Engineer: The target is a KTSC domain-containing protein from Paraburkholderia eburnea: MTMTPVVSRIFAEIGYDPATRQMKVRFRDGRVHIHRRVPAFVYERFIESPRKYAYYQSKVERHYPAGYHEAEDHLED

The starting antibody Fv, numbered sequentially along each chain, is: VH: EVQLVESGGGLVQPGGSLRLSCAASGFTISLYEMHWVRQAPGKGLEWVAYIYTYDGVTYYADSVKGRFTISADTSKNTAYLQMNSLRAEDTAVYYCAREPVYPESPRTALDYWGQGTLVTVSS VL: DIQMTQSPSSLSASVGDRVTITCRASQSIDNFLAWYQQKPGKAPKLLIYSASSLQSGVPSRFSGSRSGTDFTLTISSLQPEDFATYYCQQDFNDWPTFGQGTKVEIK

The predicted pose of the binder on its target:
């Protein structure tokens, strides 16, 4: 999964794999969230959003919650 | 109390159709993924399909794609499996199960299952 | 398609034995793996989710672990009610596949 750096106070980088529909979110504090079953349009709107944290809370976390996350990348990137 | 009750199974000839129902109570299906999982006599579990009723997205196992359709009616709190062009290898007990998706419910797996409904496809 | 290979296919054990069942994924699935127990004529019951998290109401003698793509279900001291068939399932992608099952029988 290719991670894309983003301009955000909260998020460092965001990646999406359309084949698995998984979205990985790396926070600037080092946390990593992996969201399953995310439609491509949700990722696209998230990456384009000028209010990324509000979008993340209302659309991503609420309806496509993370199934696993770590503060560090000790699994795969 | 969470309950899932499957119905609509029975004996059908090859090429026939059946519609299975999964009536849910104790929770709202629009907050969950609804899955169908089948088990042929003496065999293991085979995932069949799921629907996430919030976004309407559906996925199917290759063995049933194009023949089976999963759907939901949130006003009746019920999921369905329309099975067309049935074959002998579709003979199985069909289970309905749920998967939580809300952040306030722990992200788990198929945490509640119905007791299943038998579909027999025989000439 | 992600294949889940369980081993052994069956085992015989006595009450009080430590039982270990393994499941190998054909690719990385992170920790998106569940374990289920099924008794004859009954629906499956969730035991473990996220590789190692114990489902509510499941006895603490059940545990799960992960090493890379290898996943293990352990029963620390087998009880009479634990004789059943056990299945792993990956939930990494949109086609959640099961392992073929492991039958635990009375020796």
């Amino acid at each position: 999964m290719t991670m894309t750096p983003v301009v955000s106070r909260i998020f460092a980088e965001i990646g999406y794999d359309p084949a698995t529909r998984q979205m990985k979110v790396r926070f600037r504090d080092g946390r990593v969230h992996i969201h399953r079953r995310v439609p491509a349009f949700v990722y696209e709107r998230f990456i384009e959003s000028p209010r990324k944290y509000a979008y993340y809370q209302s659309k991503v976390e609420r309806h496509y919650p993370a199934g696993y996350h770590e503060a560090e990348d000790h699994l795969e990137d | 109390e969470v309950q899932l009750v499957e119905s609509g199974g029975g004996l059908v000839q090859p090429g026939g159709s059946l519609r299975l129902s999964c009536a849910a109570s104790g929770f709202t299906i629009s907050l969950y993924e609804m899955h169908w999982v089948r088990q042929a006599p003496g065999k293991g579990l085979e995932w069949v399909a799921y629907i996430y009723t919030y976004d309407g997205v559906t996925y199917y196992a290759d063995s049933v794609k194009g023949r089976f359709t999963i759907s939901a009616d949130t006003s009746k709190n019920t999921a369905y499996l329309q099975m067309n062009s049935l074959r002998a290898e579709d003979t199985a007990v069909y289970y309905c199960a749920r998967e939580p998706v809300y952040p306030e419910s722990p992200r788990t797996a198929l945490d509640y299952w119905g007791q299943g409904t038998l579909v027999t496809v025989s000439s | 398609d992600i294949q889940m290979t369980q081993s052994p296919s069956s085992l015989s054990a006595s009450v009080g034995d430590r039982v270990t069942i393994t499941c190998r994924a054909s690719q990385s699935i992170d920790n998106f793996l569940a374990w289920y127990q099924q008794k004859p004529g009954k629906a499956p019951k969730l035991l473990i989710y996220s590789a190692s998290s114990l489902q509510s109401g499941v006895p603490s003698r059940f545990s799960g672990s992960r090493s890379g793509t290898d996943f293990t279900l352990t029963i620390s001291s087998l009880q009479p009610e634990d004789f059943a068939t056990y299945y792993c399932q990956q939930d990494f992608n949109d086609w959640p596949t099961f392992g073929q099952g492991t039958k635990v029988e009375i020796k």

What does the site look like?

Analyst: The target offers a basic patch of Arg21, Arg36 and Arg37, met by binder carboxylates and aromatic rings. Nearby, its His63, Tyr64 and Pro65 run from a helix into a loop and face VH. All structures and binding effects here are computed, so however believable, they remain unmeasured predictions.

Engineer: How does the opening round, VH Tyr54Trp/VL Asp91Glu, fare?

Analyst: It scores far below the start. Originally, VH Tyr54 hydrogen-bonds to target His63 and lies against Tyr64, while VL Asp91 forms salt bridges with target Arg36 and Arg37. The variant has no reliable placement. Either larger side chain may fit poorly, but their effects cannot be separated.

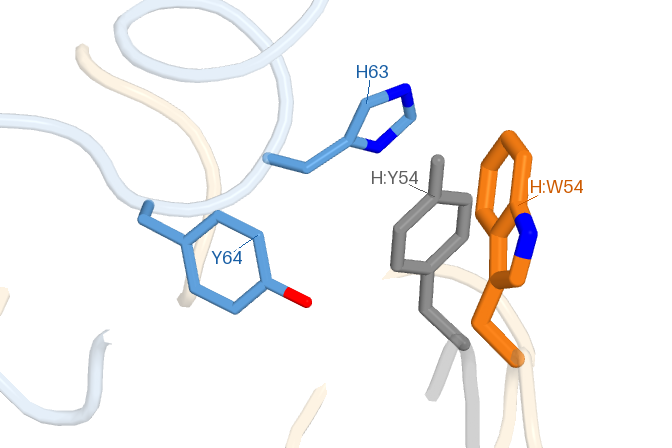
VH Tyr54Trp overlaid on the earlier pose, with the old side chain gray, the new one orange, and target His63 and Tyr64 blue. Only one of the repeated predictions is pictured each time, with dashes for its possible hydrogen bonds; the description keeps to bonds found in a majority of the models.

Engineer: What about VH Glu99Met/VL Phe92Asp?

Analyst: The pair is predicted to impair binding severely, leaving no dependable pose. Methionine cannot reproduce the salt bridges from VH Glu99 to target Arg36 and Arg37, and aspartate lacks the ring that rests on target Thr20 and Gln22. Either loss could matter.

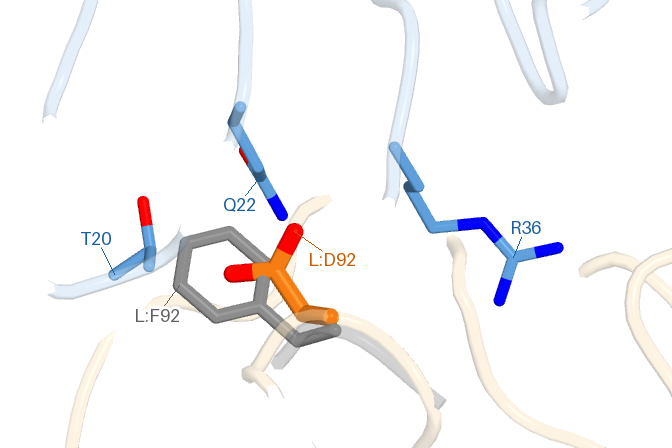
VL Phe92Asp overlaid on the earlier pose, near target Thr20, Gln22 and Arg36.

Engineer: And VH Tyr54Asn alone?

Analyst: It is far inferior by the score, and its docking is uncertain. Asparagine can hydrogen-bond, but probably lacks the reach and flat surface that tyrosine presents to target His63 and Tyr64.

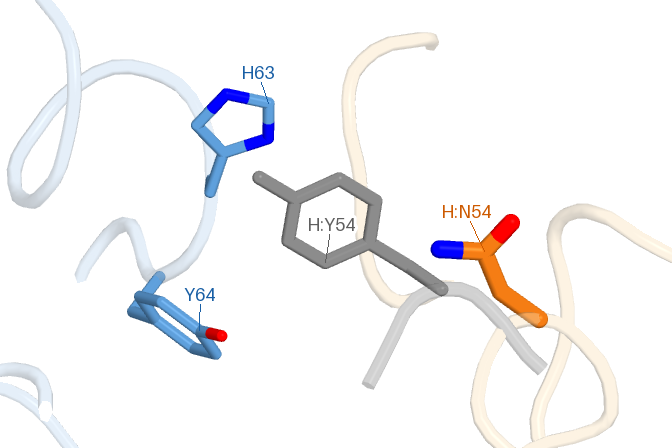
VH Tyr54Asn with target His63 and Tyr64.

Engineer: What does VH Pro106Gly/VL Asp30His do?

Analyst: It is predicted to improve binding and replaces the start as the incumbent. VL Asp30 only grazes target Gln22 and Ile34, whereas histidine settles against Ile34, plausibly a better partner for a ring than for a carboxylate. VH position 106 makes no lasting contact either way, but glycine could alter CDR-H3 flexibility, so neither replacement earns sole credit.

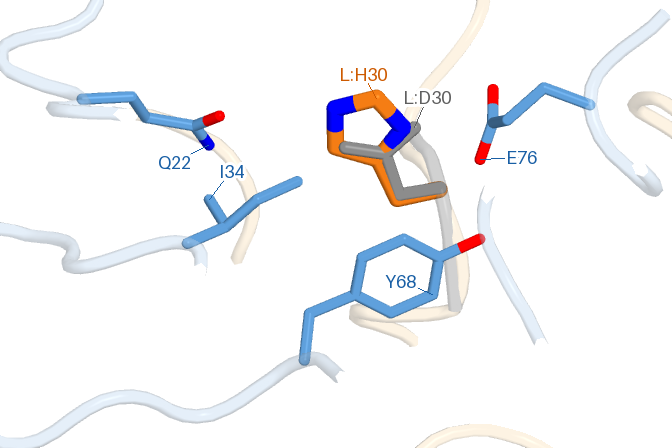
VL Asp30His with target Gln22, Ile34 and Tyr68.

Engineer: How does VH Leu31Ile/Asp55Glu compare?

Analyst: It scores far below the incumbent, with no trustworthy pose. VH Leu31 merely brushes target His63, while VH Asp55 hydrogen-bonds to target Tyr64. A longer acid may misplace that bond, though isoleucine's different branching could also contribute.

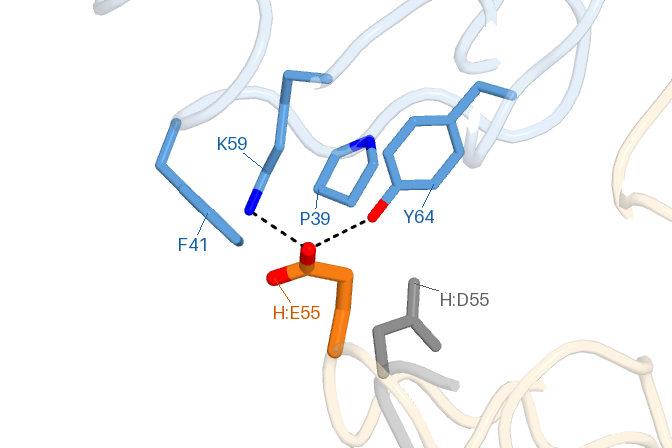
VH Asp55Glu with target Pro39, Phe41, Lys59 and Tyr64.

Engineer: And VH Asp55Ala by itself?

Analyst: This replacement is predicted to destabilize the complex greatly. No clear arrangement emerges, and alanine's side chain cannot bond to target Tyr64. Together with the previous round, this suggests a need for a short polar group here.

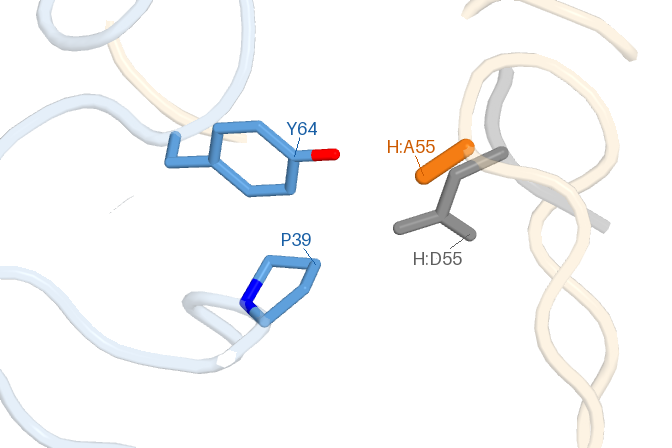
VH Asp55Ala overlaid on the earlier pose, near target Pro39 and Tyr64.

Engineer: What happens with VH Arg107Glu?

Analyst: It is predicted to be very harmful. VH Arg107 sits near target Arg36 and Arg37, so reversing its charge looks attractive, yet the variant cannot be placed reliably. The contacts do not explain this.

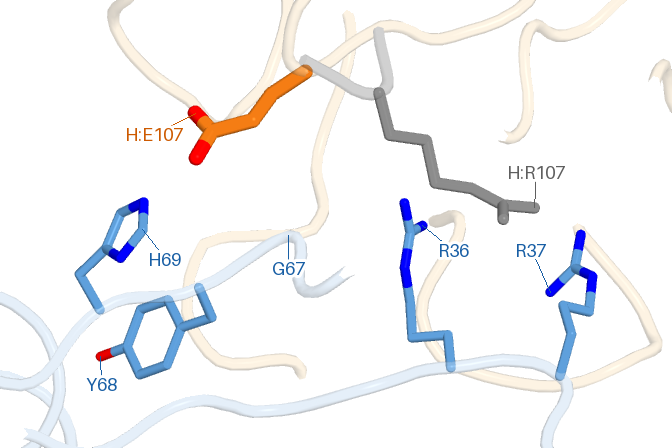
VH Arg107Glu overlaid on the earlier pose, near target Arg36, Arg37 and Tyr68.

Engineer: What about VH Tyr50Lys/Tyr59Phe?

Analyst: By the score it is far inferior, and its pose is unresolved. Both tyrosines hydrogen-bond to target Arg21, and VH Tyr50 also bonds to and leans on target Arg37. Lysine brings positive charge toward these arginines and phenylalanine removes a hydroxyl; either could be costly.

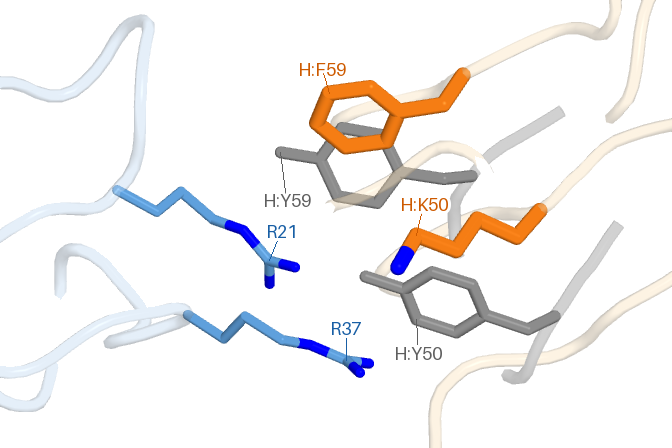
VH Tyr50Lys/Tyr59Phe with target Arg21 and Arg37.

Engineer: How does VH Tyr52Phe/Val57Leu fare?

Analyst: It is predicted to impair binding. VH Phe52 still meets target Tyr64 but loses tyrosine's packing and backbone hydrogen bond with target His63. VH position 57 trades a glancing contact with target Arg21 for packing against Pro39. Elsewhere, VH Val101 leaves target Pro65, and VL Asn93 loses its bond to target Arg37. The losses apparently outweigh the gain.

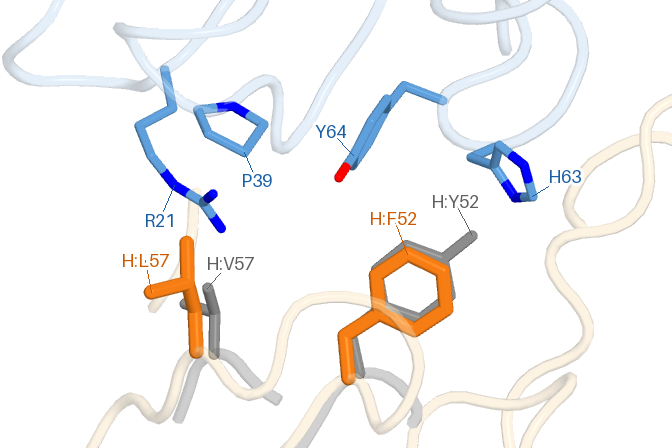
VH Tyr52Phe/Val57Leu with target Arg21, Pro39, His63 and Tyr64.

Engineer: And VL Phe92Val?

Analyst: It is predicted to be harmless, scoring about level with the incumbent, which stays. Phenylalanine rests on target Thr20 and Gln22 and bonds to Gln22 through its backbone; valine only skims target Gln22 and Arg36. The original contacts therefore seem dispensable.

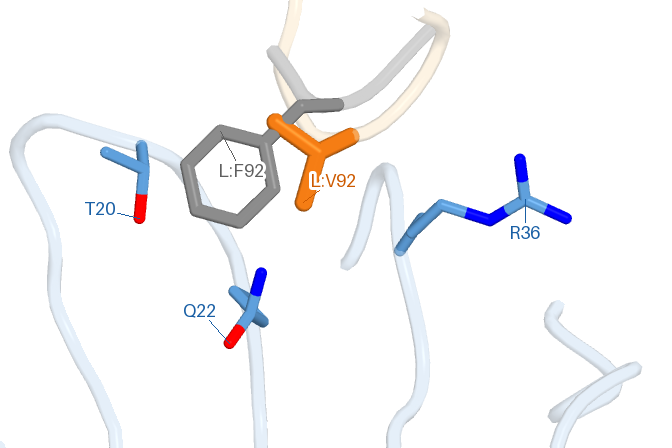
VL Phe92Val with target Thr20, Gln22 and Arg36.

Engineer: What does VH Arg107Leu do?

Analyst: It scores below the incumbent. Leucine makes no persistent contact, the like charge near target Arg36 and Arg37 disappears, and VH Glu99 regains a salt bridge to Arg36 that the incumbent lacks. None of that explains the decline. Since glutamate also fares poorly, arginine may support the loop's shape.

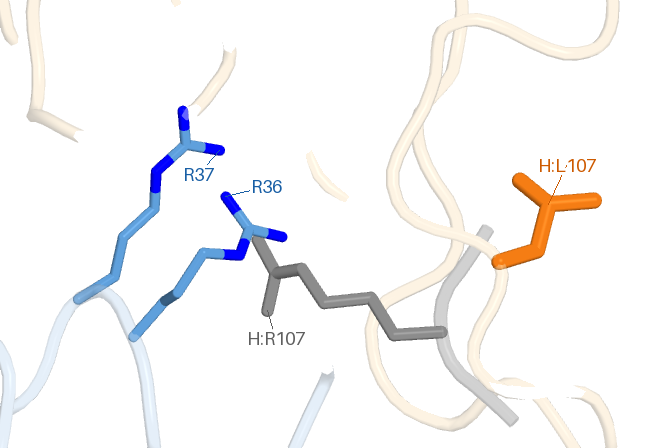
VH Arg107Leu with target Arg36 and Arg37.

Engineer: How about VL Phe92Tyr/Asp94Glu?

Analyst: This pair is predicted to destabilize the complex. VL Tyr92 keeps its contacts with target Gln22 but leaves Thr20. VL Glu94 reaches that threonine and retains the salt bridge to target Arg21, but loses the one to Arg37. Hydrogen bonds from VH Tyr50 and VL Asn93 to that arginine also vanish, so a looser hold there may contribute.

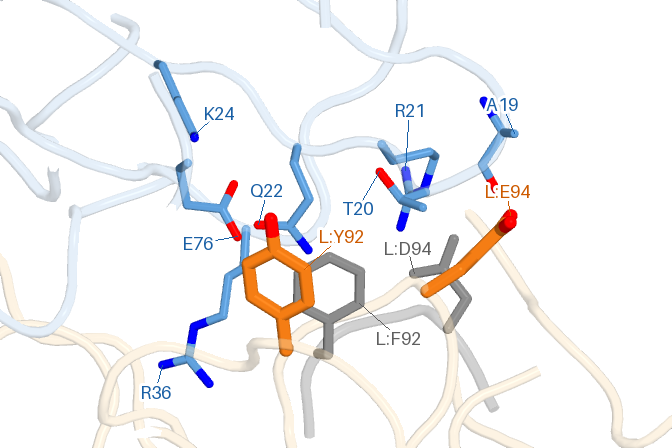
VL Phe92Tyr/Asp94Glu with target Thr20, Arg21, Gln22 and Arg36.

Engineer: And VH Thr108Tyr?

Analyst: It is predicted to stabilize the complex and becomes the incumbent. Threonine has no consistent target contact, whereas tyrosine lies against target Arg36 and Gly67 and hydrogen-bonds to the backbone of Pro65. Its length probably lets it use unoccupied surface. VH Glu33 and Glu99 gain salt bridges to target Arg36, and VH Val101 reaches target His63, although VH Tyr50 loses its bond to target Arg37 and VL Asp94 its packing against target Arg21.

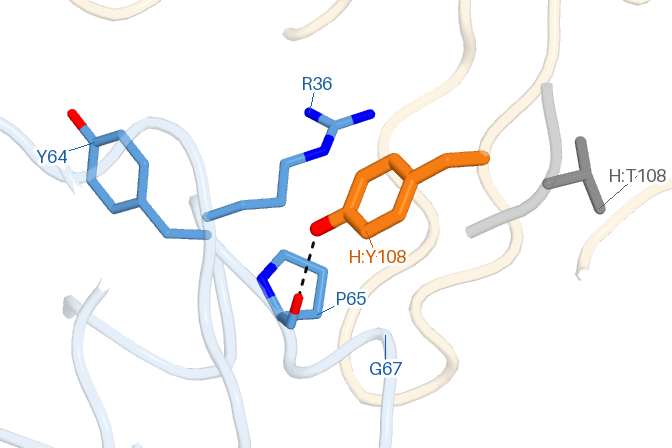
VH Thr108Tyr with target Arg36, Tyr64, Pro65 and Gly67.

Engineer: What happens with VL Asp91Asn?

Analyst: The amide is inferior by the score. Its backbone still bonds to target Arg36, but the salt bridges to Arg36 and Arg37 give way to a hydrogen bond with Arg37. VH Glu33 also loses target Arg36 and VH Val101 loses target His63, while VH Tyr108 adds a bond to the backbone of target Ala66. With size nearly unchanged, charge is the likely difference.

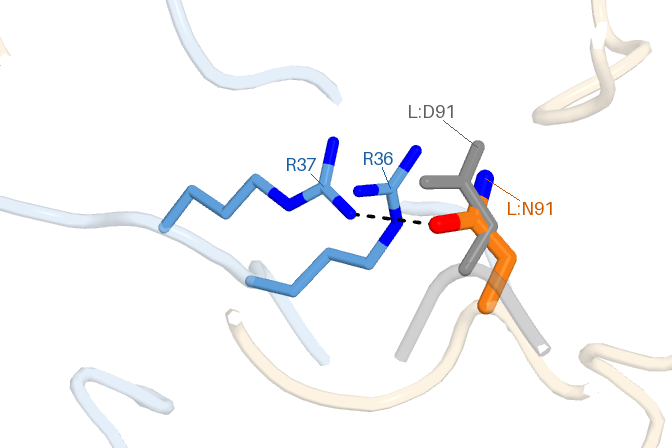
VL Asp91Asn with target Arg36 and Arg37.

Engineer: How does VH His35Tyr/VL Asp94Ile compare?

Analyst: It is predicted to impair binding sharply, with no credible pose. Isoleucine cannot keep the salt bridges from VL Asp94 to target Arg21 and Arg37. VH His35 hardly reaches that second arginine, but a bulkier tyrosine might crowd its surroundings. The cause could be either.

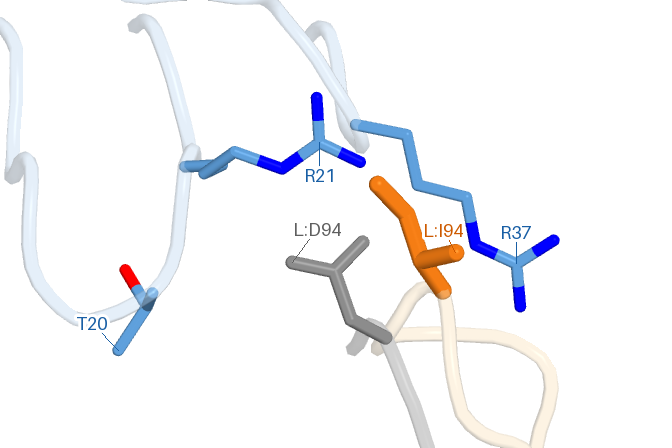
VL Asp94Ile overlaid on the earlier pose, near target Thr20, Arg21 and Arg37.

Engineer: What about VL Asn93Ser?

Analyst: It scores above the incumbent and takes its place. Both residues bond to target Arg37 through their backbone, so the benefit seems indirect, perhaps from a shift in how VL sits. VL framework residue Arg66 gains a hydrogen bond to target Tyr68, and VL Phe92 now meets target Ile34 and Arg36, while VL Asp94 loses its salt bridge to target Arg37.

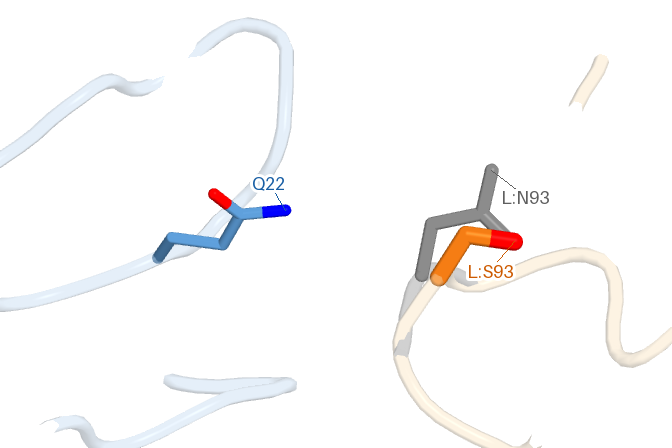
VL Asn93Ser with target Gln22.

Engineer: Which design is best overall?

Analyst: The one carrying VH Pro106Gly/Thr108Tyr and VL Asp30His/Asn93Ser, which scores far above the start and has a confidently predicted interface: VH: EVQLVESGGGLVQPGGSLRLSCAASGFTISLYEMHWVRQAPGKGLEWVAYIYTYDGVTYYADSVKGRFTISADTSKNTAYLQMNSLRAEDTAVYYCAREPVYPESGRYALDYWGQGTLVTVSS VL: DIQMTQSPSSLSASVGDRVTITCRASQSIHNFLAWYQQKPGKAPKLLIYSASSLQSGVPSRFSGSRSGTDFTLTISSLQPEDFATYYCQQDFSDWPTFGQGTKVEIK

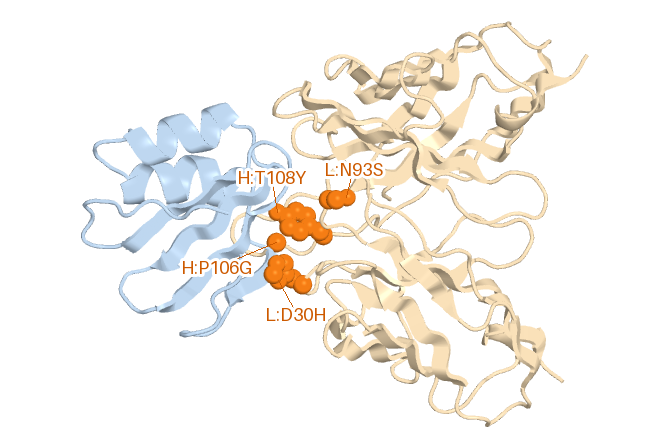
The final complex, with the target pale blue, the binder pale orange and side chains that differ from the start as orange spheres.

Engineer: So what does this target want from a binder?

Analyst: The predictions favor carboxylates facing its arginines: VH Glu33, VH Glu99 and VL Asp91 at target Arg36 and Arg37, and VL Asp94 at target Arg21, alongside VH Tyr50 and Tyr59. Of these, only VL Asp91 is examined alone. Along target His63 to Gly67, they favor tyrosines that both pack and hydrogen-bond, at VH positions 52, 54 and 108, plus the short VH Asp55. Around target Ile34 and Tyr68, the preferred design uses the rings of VL His30 and Phe32, and it has a small serine at VL position 93.

The predictions argue against neutralizing the interface acids, shrinking VH Tyr54, or replacing VH Arg107 merely because its charge looks misplaced. Lengthening the aspartates and removing tyrosine hydroxyls also look risky, though that evidence comes only from paired replacements. VL position 92 appears more tolerant, accepting valine at little predicted cost.